Mutations in a nanobody modelled against 5-carboxymethyl-2-hydroxymuconate isomerase

The nanobody covered two helical stretches of 5-carboxymethyl-2-hydroxymuconate isomerase from Legionellaceae, where leucine and isoleucine side chains lay among glutamines and charged residues. All structures and binding effects described here were computed, and none was measured.

Target sequence: MPHLILECSQDIHAHIDFKALFRIFHELLAEQLPTQITNCKSRVIVFDQTYAGSQCASYTHLHLTIKIMPGRAAALKQTITQQILRLLDETIKKLAVKHATISVEMIDLADNYVKLNG

Starting nanobody sequence: QVQLQESGGGLVQAGGSLRLSCAASGTISSYFLMGWYRQAPGKERELVAGIFSDGDTEYADSVKSRFTISRDNAKNTVYLQMNSLKPEDTAVYYCAAFATGPDPRFYWGQGTQVTVSS

Structure prediction before any mutation:
Amino acid sequence: MPHLILECSQDIHAHIDFKALFRIFHELLAEQLPTQITNCKSRVIVFDQTYAGSQCASYTHLHLTIKIMPGRAAALKQTITQQILRLLDETIKKLAVKHATISVEMIDLADNYVKLNG
Amino acid sequence: QVQLQESGGGLVQAGGSLRLSCAASGTISSYFLMGWYRQAPGKERELVAGIFSDGDTEYADSVKSRFTISRDNAKNTVYLQMNSLKPEDTAVYYCAAFATGPDPRFYWGQGTQVTVSS
């Protein structure tokens, strides 16, 4: 049940092929967790209202939250987040955007997680 | 199309060394990640060491400082130098490569047995 939620600043979102990017992430997660690739679901949230530190200027940032079923070891989650961080970095470097920041976290879904397939 | 050929496994006494090799053949010229995973009887497959396209490496904590991964781009080959081997390193070692082109995919070797005796 991996949910991938990619928060993306407005200034770069038009330059990213998100479907190609998510396809890469789903293949990695399916092999490494492991999980069935059909369990992986991804979406992009584009934001334009930003504030960083003590400045008022907008910032270029990507933040990926990956939510998975509990039970995987912390070392495995660390390895996968590092690999995904590098994939995001490679994507940003191709865009020639200077000084973009990237963060990735993997968290366990809550014990009360439920879904309906339909 | 892509074949990963492992070599260098075998039987060795504790404290000894082995060098694994994995040659990639086929149409893919670069991989995001190449490396080794291992699976001991009754255990899940785990990452041992990986080398990224830019030459950065990652290691499982249990092998850090004892194992060294390297690559020879001219031969399209990745190596794992395993020093100070312990009985708990006994496993089948699988070469793996992750391609991120238009058809992202993990490729796996057949595995090579490493056995470390007391």
């Amino acid at each position: 049940m991996p949910h991938l939620i990619l928060e993306c600043s407005q200034d770069i979102h038009a330059h990213i092929d998100f479907k190609a990017l998510f396809r890469i992430f789903h293949e990695l997660l399916a092999e490494q967790l492991p999980t069935q690739i059909t369990n992986c679901k991804s979406r992009v949230i584009v934001f334009d209202q930003t504030y960083a530190g003590s400045q008022c200027a907008s910032y270029t940032h990507l933040h990926l939250t990956i939510k998975i079923m509990p039970g995987r070891a912390a070392a495995l989650k660390q390895t996968i987040t590092q690999q995904i961080l590098r994939l995001l970095d490679e994507t940003i470097k191709k865009l020639a955007v200077k000084h973009a920041t990237i963060s990735v976290e993997m968290i366990d879904l809550a014990d009360n997680y439920v879904k309906l397939n339909g | 199309q892509v074949q990963l050929q492992e070599s260098g496994g075998g039987l060795v006494q504790a404290g000894g060394s082995l060098r694994l090799s994995c040659a990639a053949s086929g149409t893919i010229s670069s991989y995001f990640l190449m490396g080794w995973y291992r699976q001991a009887p009754g255990k899940e497959r785990e990452l041992v060491a990986g080398i990224f396209s830019d030459g950065d490496t990652e290691y499982a904590d249990s092998v850090k400082s004892r194992f060294t991964i390297s690559r020879d781009n001219a031969k399209n080959t990745v190596y794992l130098q395993m020093n100070s081997l312990k009985p708990e390193d006994t496993a089948v070692y699988y070469c793996a490569a992750f391609a991120t082109g238009p058809d992202p995919r993990f490729y796996w070797g057949q595995g090579t047995q490493v056995t470390v005796s007391s």

Residues were numbered sequentially along each chain, without an antibody numbering scheme. At the start, the binder's CDR3 and several framework residues faced the target from Arg23 to Gln32, while CDR1 and CDR2 faced it from Gln83 to Glu90. Each mutant of the binder was made from, and compared with, the best design so far, termed the current lead.

Glu58Gln, in CDR2, was predicted to improve binding and became the current lead. The glutamate had hydrogen-bonded to target Gln83; the glutamine kept that bond and also reached target Gln82 and the backbone of Thr79. An amide can donate as well as accept hydrogen bonds, which probably suited this polar patch.

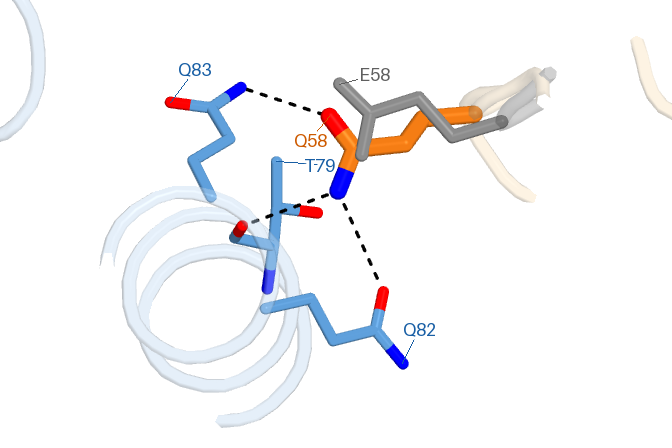
Glu58Gln with target Thr79, Gln82 and Gln83, showing the old side chain in gray, the new one in orange and target residues in blue. These views use one predicted model apiece and draw its polar contacts as dashes; the discussion ignores those that don't recur across predictions.

Gln58Arg scored far below the current lead. The glutamine's hydrogen bonds disappeared, and the binder adopted a different pose in which the arginine formed a salt bridge with target Asp17. The long, charged side chain may not have fitted where the amide had.

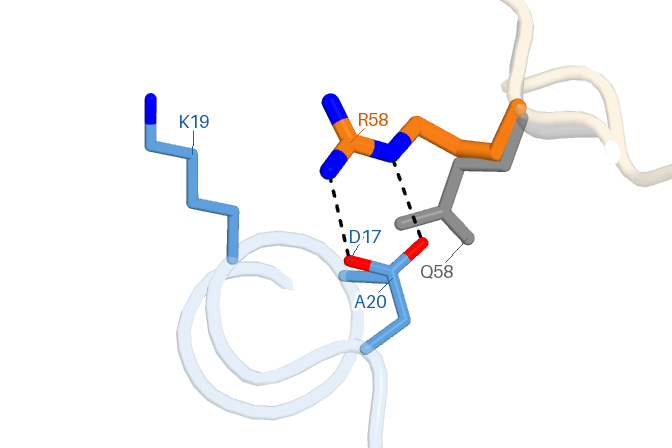
Gln58Arg with target Asp17, Lys19 and Ala20, the old binder superimposed on the new pose.

Thr100Ser, in CDR3, was predicted to be harmless but brought no gain and was not kept. Threonine had packed against target Ile24, whereas serine only grazed target Ile24, Leu87 and Glu90. A new contact between binder Phe98 and target Leu87 may have offset the missing methyl group.

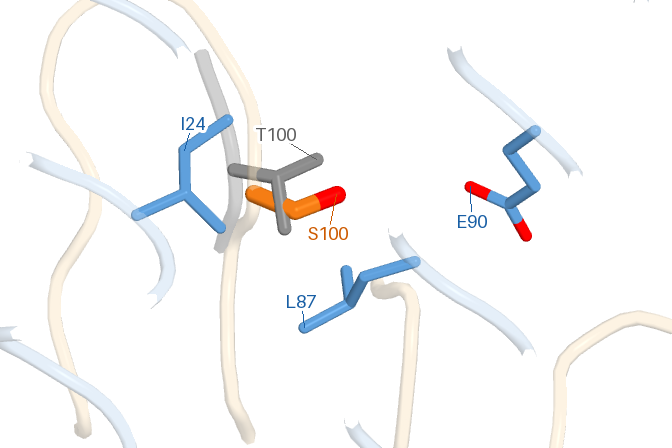
Thr100Ser beside target Ile24, Leu87 and Glu90.

Asp56Tyr + Pro104Lys underperformed severely in silico. In CDR2, the tyrosine lay against target Gln82 and Arg86 but lacked the aspartate's salt bridge to Arg86. In CDR3, proline had rested on target Arg23, Ile24 and Glu27, while lysine found no lasting partner, and binder Asp103 lost its salt bridge to target Arg23. Either mutation could have been responsible.

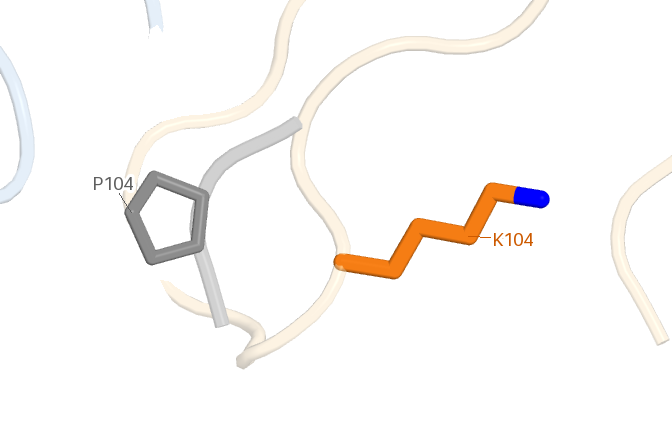
Pro104Lys, with the old binder superimposed on the new pose.

Phe52Tyr + Asp103Asn scored about level with the current lead, which was retained. In CDR2, Tyr52 kept the ring's contact with target Arg86 but not Gln83, and in CDR3 a hydrogen bond replaced the salt bridge to target Arg23. Binder Gln58 lost its bonds to target Thr79 and Gln83, but framework Leu47 and Tyr37, respectively, engaged those residues, perhaps compensating.

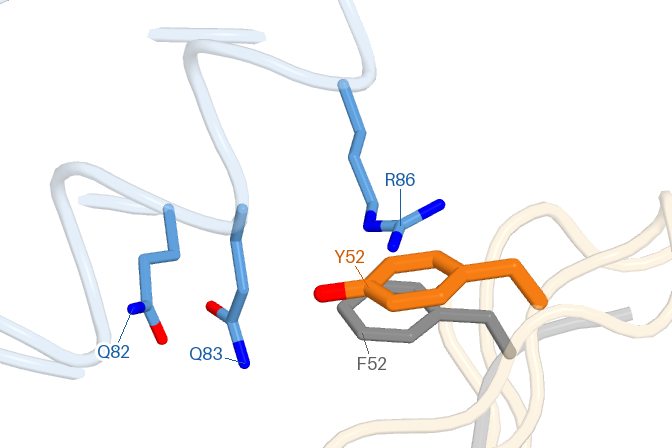
Phe52Tyr with target Gln82, Gln83 and Arg86.

Phe32Leu + Phe98Leu was predicted to bind far worse. Phe32 in CDR1 had covered target Gln83, Arg86, Leu87 and Glu90, but its replacement met target Ile24 instead. Phe98 in CDR3 had pressed against target Ile24, Glu27 and Leu28, which leucine merely brushed. The smaller side chains apparently could not fill the space across both helices.

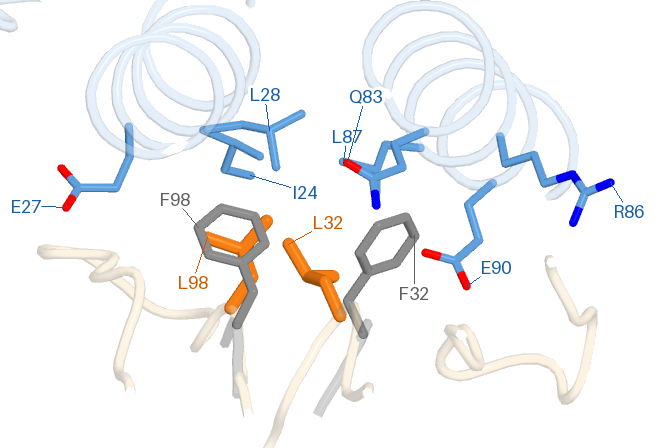
Phe32Leu + Phe98Leu with target Ile24, Glu27, Leu28, Gln83, Arg86, Leu87 and Glu90.

Phe32Leu + Phe106Tyr was predicted to be very harmful. Leu32 reached target Leu87 and Glu90 but no longer Gln83 or Arg86. Tyr106 in CDR3 preserved the phenylalanine's contacts with target Leu28, Glu31 and Gln32, so the loss of the ring at binder position 32 seemed the likelier cause.

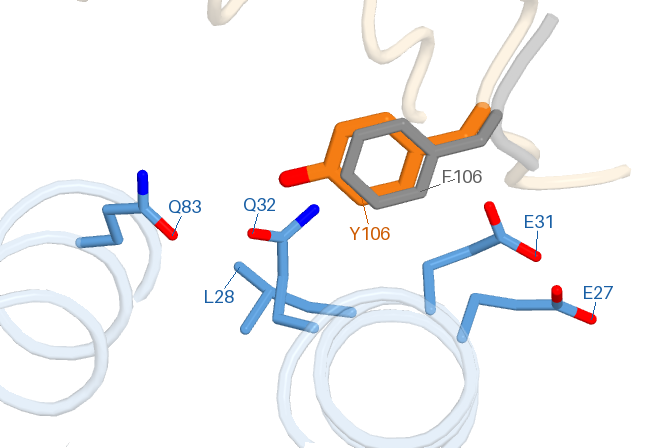
Phe106Tyr with target Glu27, Leu28, Glu31, Gln32 and Gln83.

Phe52Asp + Phe106Met fell far below the current lead in silico. No reliable pose emerged, leaving the new contacts unknown. The mutant lacked both the ring that had met target Gln83 and Arg86 and the one over target Leu28, Glu31 and Gln32, plausibly too much packing to lose at once.

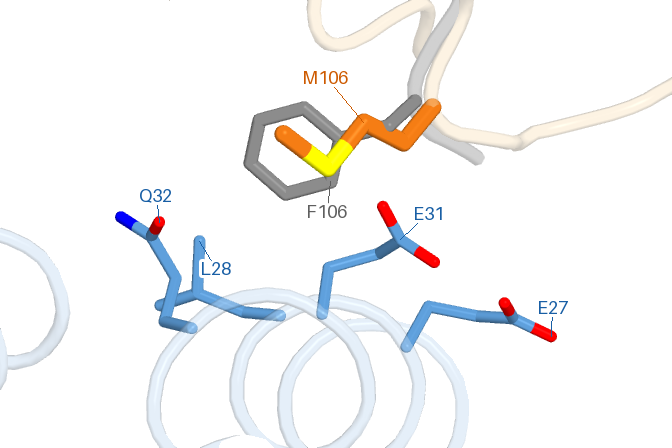
Phe106Met placed on the earlier design's pose, with target Glu27, Leu28, Glu31 and Gln32.

Phe32Tyr + Asp54Arg was predicted to impair binding greatly. Tyr32 retained most of the ring's packing and hydrogen-bonded to the backbone of target Gln83 and Leu87. In CDR2, however, Arg54 exchanged a salt bridge with target Arg86 for a position near the likewise positive target Lys93, and binder Asp56 stopped packing against target Arg86. Charge reversal offered the readier explanation, although the tyrosine could not be cleared.

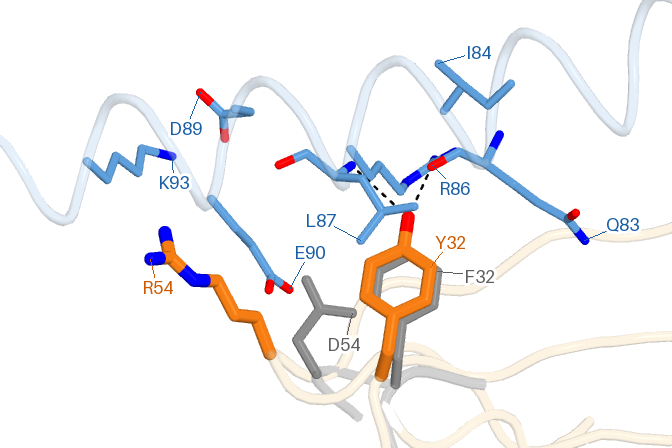
Phe32Tyr + Asp54Arg with target Gln83, Arg86, Leu87, Glu90 and Lys93 among the residues drawn.

Asp103Glu + Phe106Tyr left predicted binding essentially unchanged and was not kept. Glu103 only skimmed target Arg23, the aspartate's former salt-bridge partner. Tyr106 kept its packing and added a hydrogen bond to target Gln32, while framework Arg45 lost its salt bridge to target Glu31. Tolerance of Tyr106 here strengthened the case against Phe32Leu in the earlier pair.

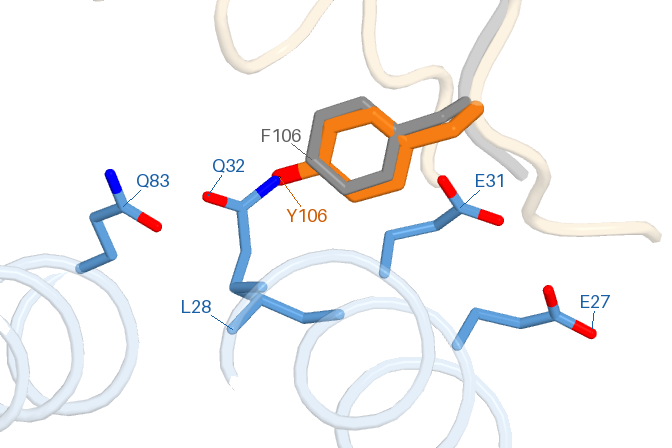
Phe106Tyr beside target Glu27, Leu28, Glu31, Gln32 and Gln83.

Ser53Arg + Phe106Trp outperformed the current lead in silico and replaced it. Ser53 in CDR2 had made no persistent contact in that design, whereas arginine formed a salt bridge with target Glu90. Trp106 still covered target Leu28, Glu31 and Gln32 and added a hydrogen bond to the backbone of target Glu27. Framework Leu47 also settled against target Thr79. Both the charge pairing and the larger ring may have contributed.

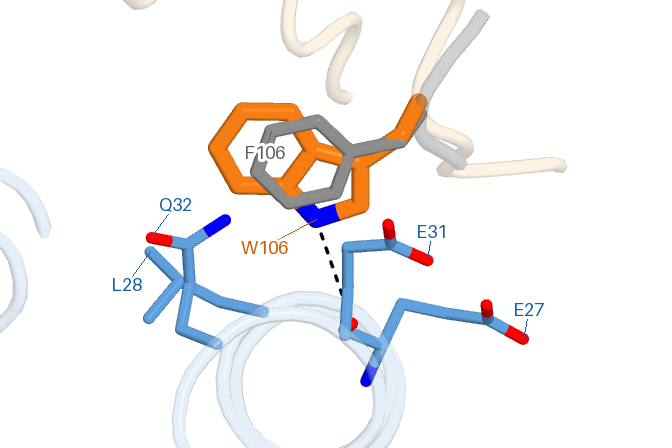
Phe106Trp with target Glu27, Leu28, Glu31 and Gln32.

Phe52Arg + Gln58Ser was predicted to bind much worse, and the mutant could not be placed on the target with confidence. In the previous pose, arginine would have put a positive charge beside target Arg86, and serine was probably too short to reproduce the glutamine's bonds to target Thr79 and Gln83.

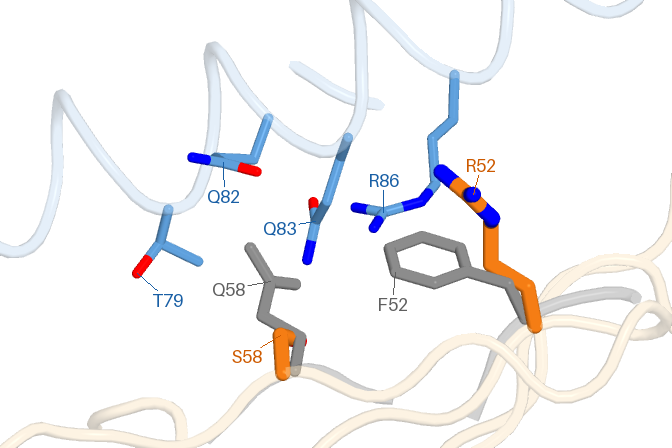
Phe52Arg + Gln58Ser placed on the earlier design's pose, with target Thr79, Gln82, Gln83 and Arg86.

Phe98Pro + Trp106Arg scored far below the current lead and gave no trustworthy model of the complex. Both original rings had lain on target Leu28, and Phe98 also on Ile24. Proline may have distorted CDR3, and arginine was presumably a poor cover for this hydrophobic surface.

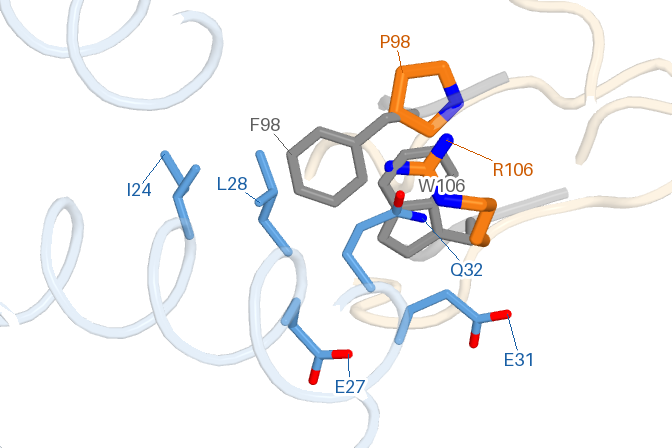
Phe98Pro + Trp106Arg placed on the earlier design's pose, with target Ile24, Glu27, Leu28, Glu31 and Gln32.

Ile28Thr, in CDR1, was predicted to be strongly harmful, although neither side chain held a stable contact with the target. The pose shifted, with binder Phe32 leaving target Gln83 and binder Phe98 gaining target Leu87. Direct contacts did not explain so large a loss; the isoleucine may have supported the loop's shape.

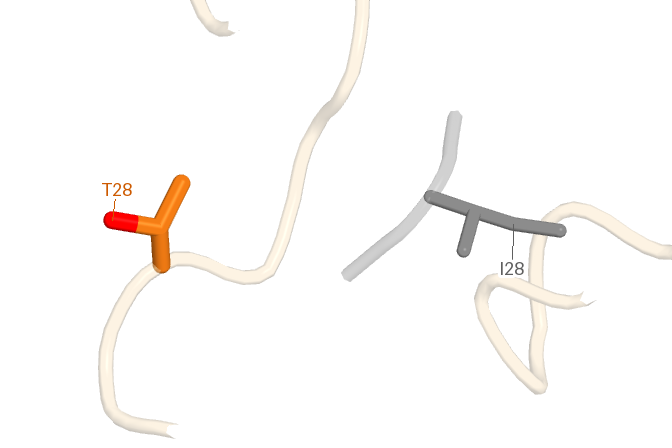
Ile28Thr, with the old binder superimposed on the new pose.

Tyr31Ile + Pro102Asp was predicted to be helpful, and both mutations were carried forward. CDR1 position 31 had no sustained target contact before or after. In CDR3, proline had scarcely reached target Arg23, whereas Asp102 hydrogen-bonded to it through its own backbone. Meanwhile, binder Phe32 lost contact with target Gln83, and binder Asp54 approached the similarly charged target Asp89. An acidic, more flexible loop may have suited target Arg23, but the contacts explained the gain only in part.

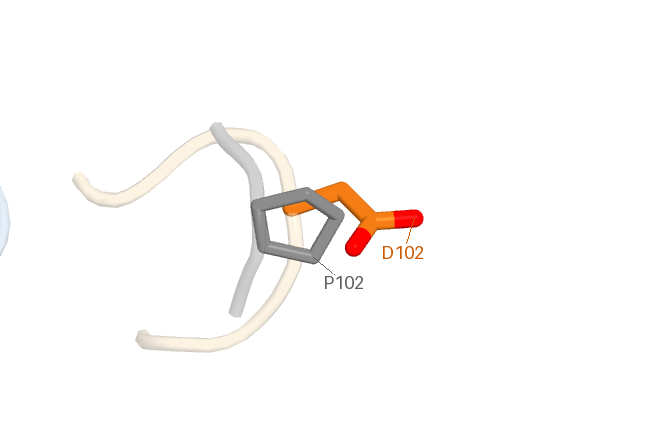
Close-up of Pro102Asp in the binder.

Phe52Trp + Thr100Tyr underperformed by a wide margin in silico, with no dependable pose to inspect. The original residues had fitted against target Gln83 and Arg86, and against target Ile24, respectively. Both replacements were bulkier, suggesting crowding at one or both sites.

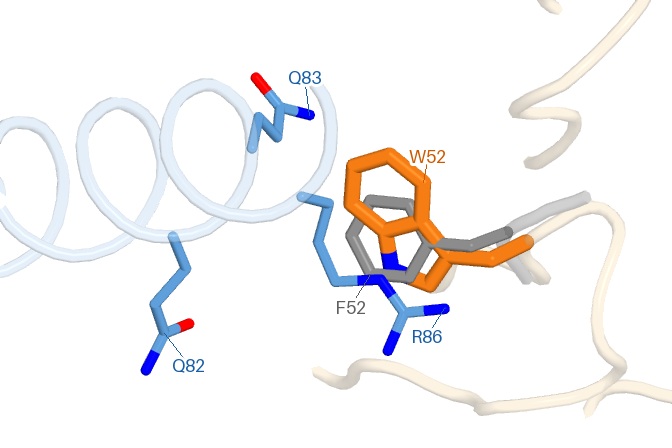
Phe52Trp with target Gln82, Gln83 and Arg86.

Asp56Leu was predicted to be neutral and was not adopted. Leucine kept the packing against target Arg86 without the salt bridge, suggesting that the charge was dispensable here. Since the salt bridge of binder Asp103 had also appeared expendable, Pro104Lys became the stronger suspect in Asp56Tyr + Pro104Lys, though tyrosine's bulk might also have mattered.

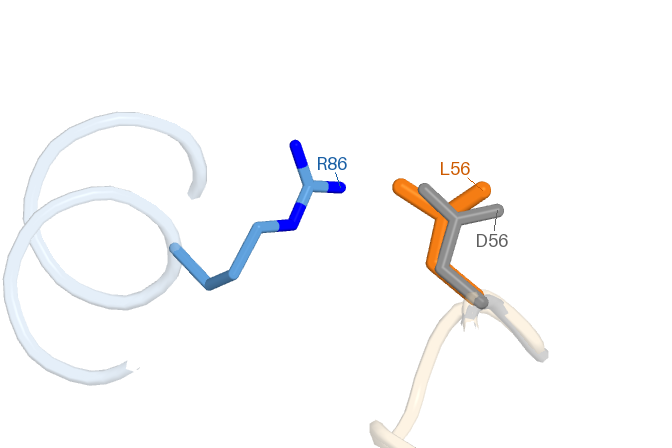
Asp56Leu beside target Arg86.

The best design overall carried Tyr31Ile + Ser53Arg + Glu58Gln + Pro102Asp + Phe106Trp. It was predicted to bind far better than the starting nanobody, and its interface was modelled with confidence.

Final sequence: QVQLQESGGGLVQAGGSLRLSCAASGTISSIFLMGWYRQAPGKERELVAGIFRDGDTQYADSVKSRFTISRDNAKNTVYLQMNSLKPEDTAVYYCAAFATGDDPRWYWGQGTQVTVSS

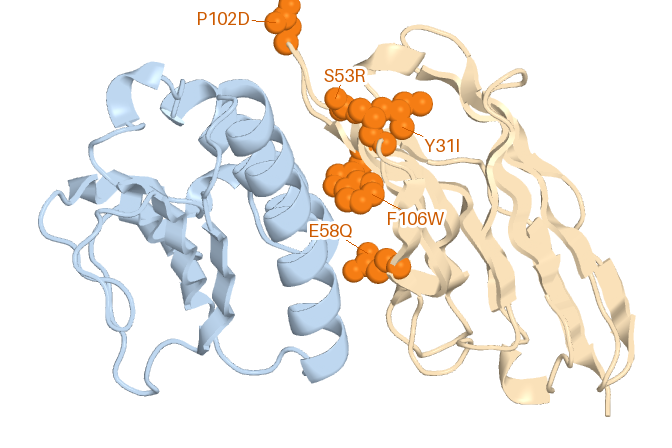
The whole final complex, with the target in pale blue, the binder in pale orange and side chains that differ from the start as orange spheres.

Taken together, the predictions favored aromatic cover across both helices: binder Phe32 on target Arg86, Leu87 and Glu90, binder Phe98 on target Ile24, Glu27 and Leu28, and a ring at binder position 106, tryptophan in the best design, on target Leu28, Glu31 and Gln32. Binder position 52 suited phenylalanine or tyrosine against target Arg86, while a small residue at 100 and proline at 104 fitted near target Ile24. Around this core, the models favored Gln58 against target Thr79, Gln82 and Gln83, the only gain traced to a single mutation. They also favored Arg53 opposite target Glu90, Asp54 opposite target Arg86 and Asp102 near target Arg23, with more latitude at binder positions 56 and 103.

The predictions argued against arginine at binder position 58 and threonine in place of binder Ile28. On the less direct evidence of paired mutations, they also disfavored removing the interface rings, placing positive charges at binder positions 52, 54, 104 or 106, and enlarging positions 52 and 100 together.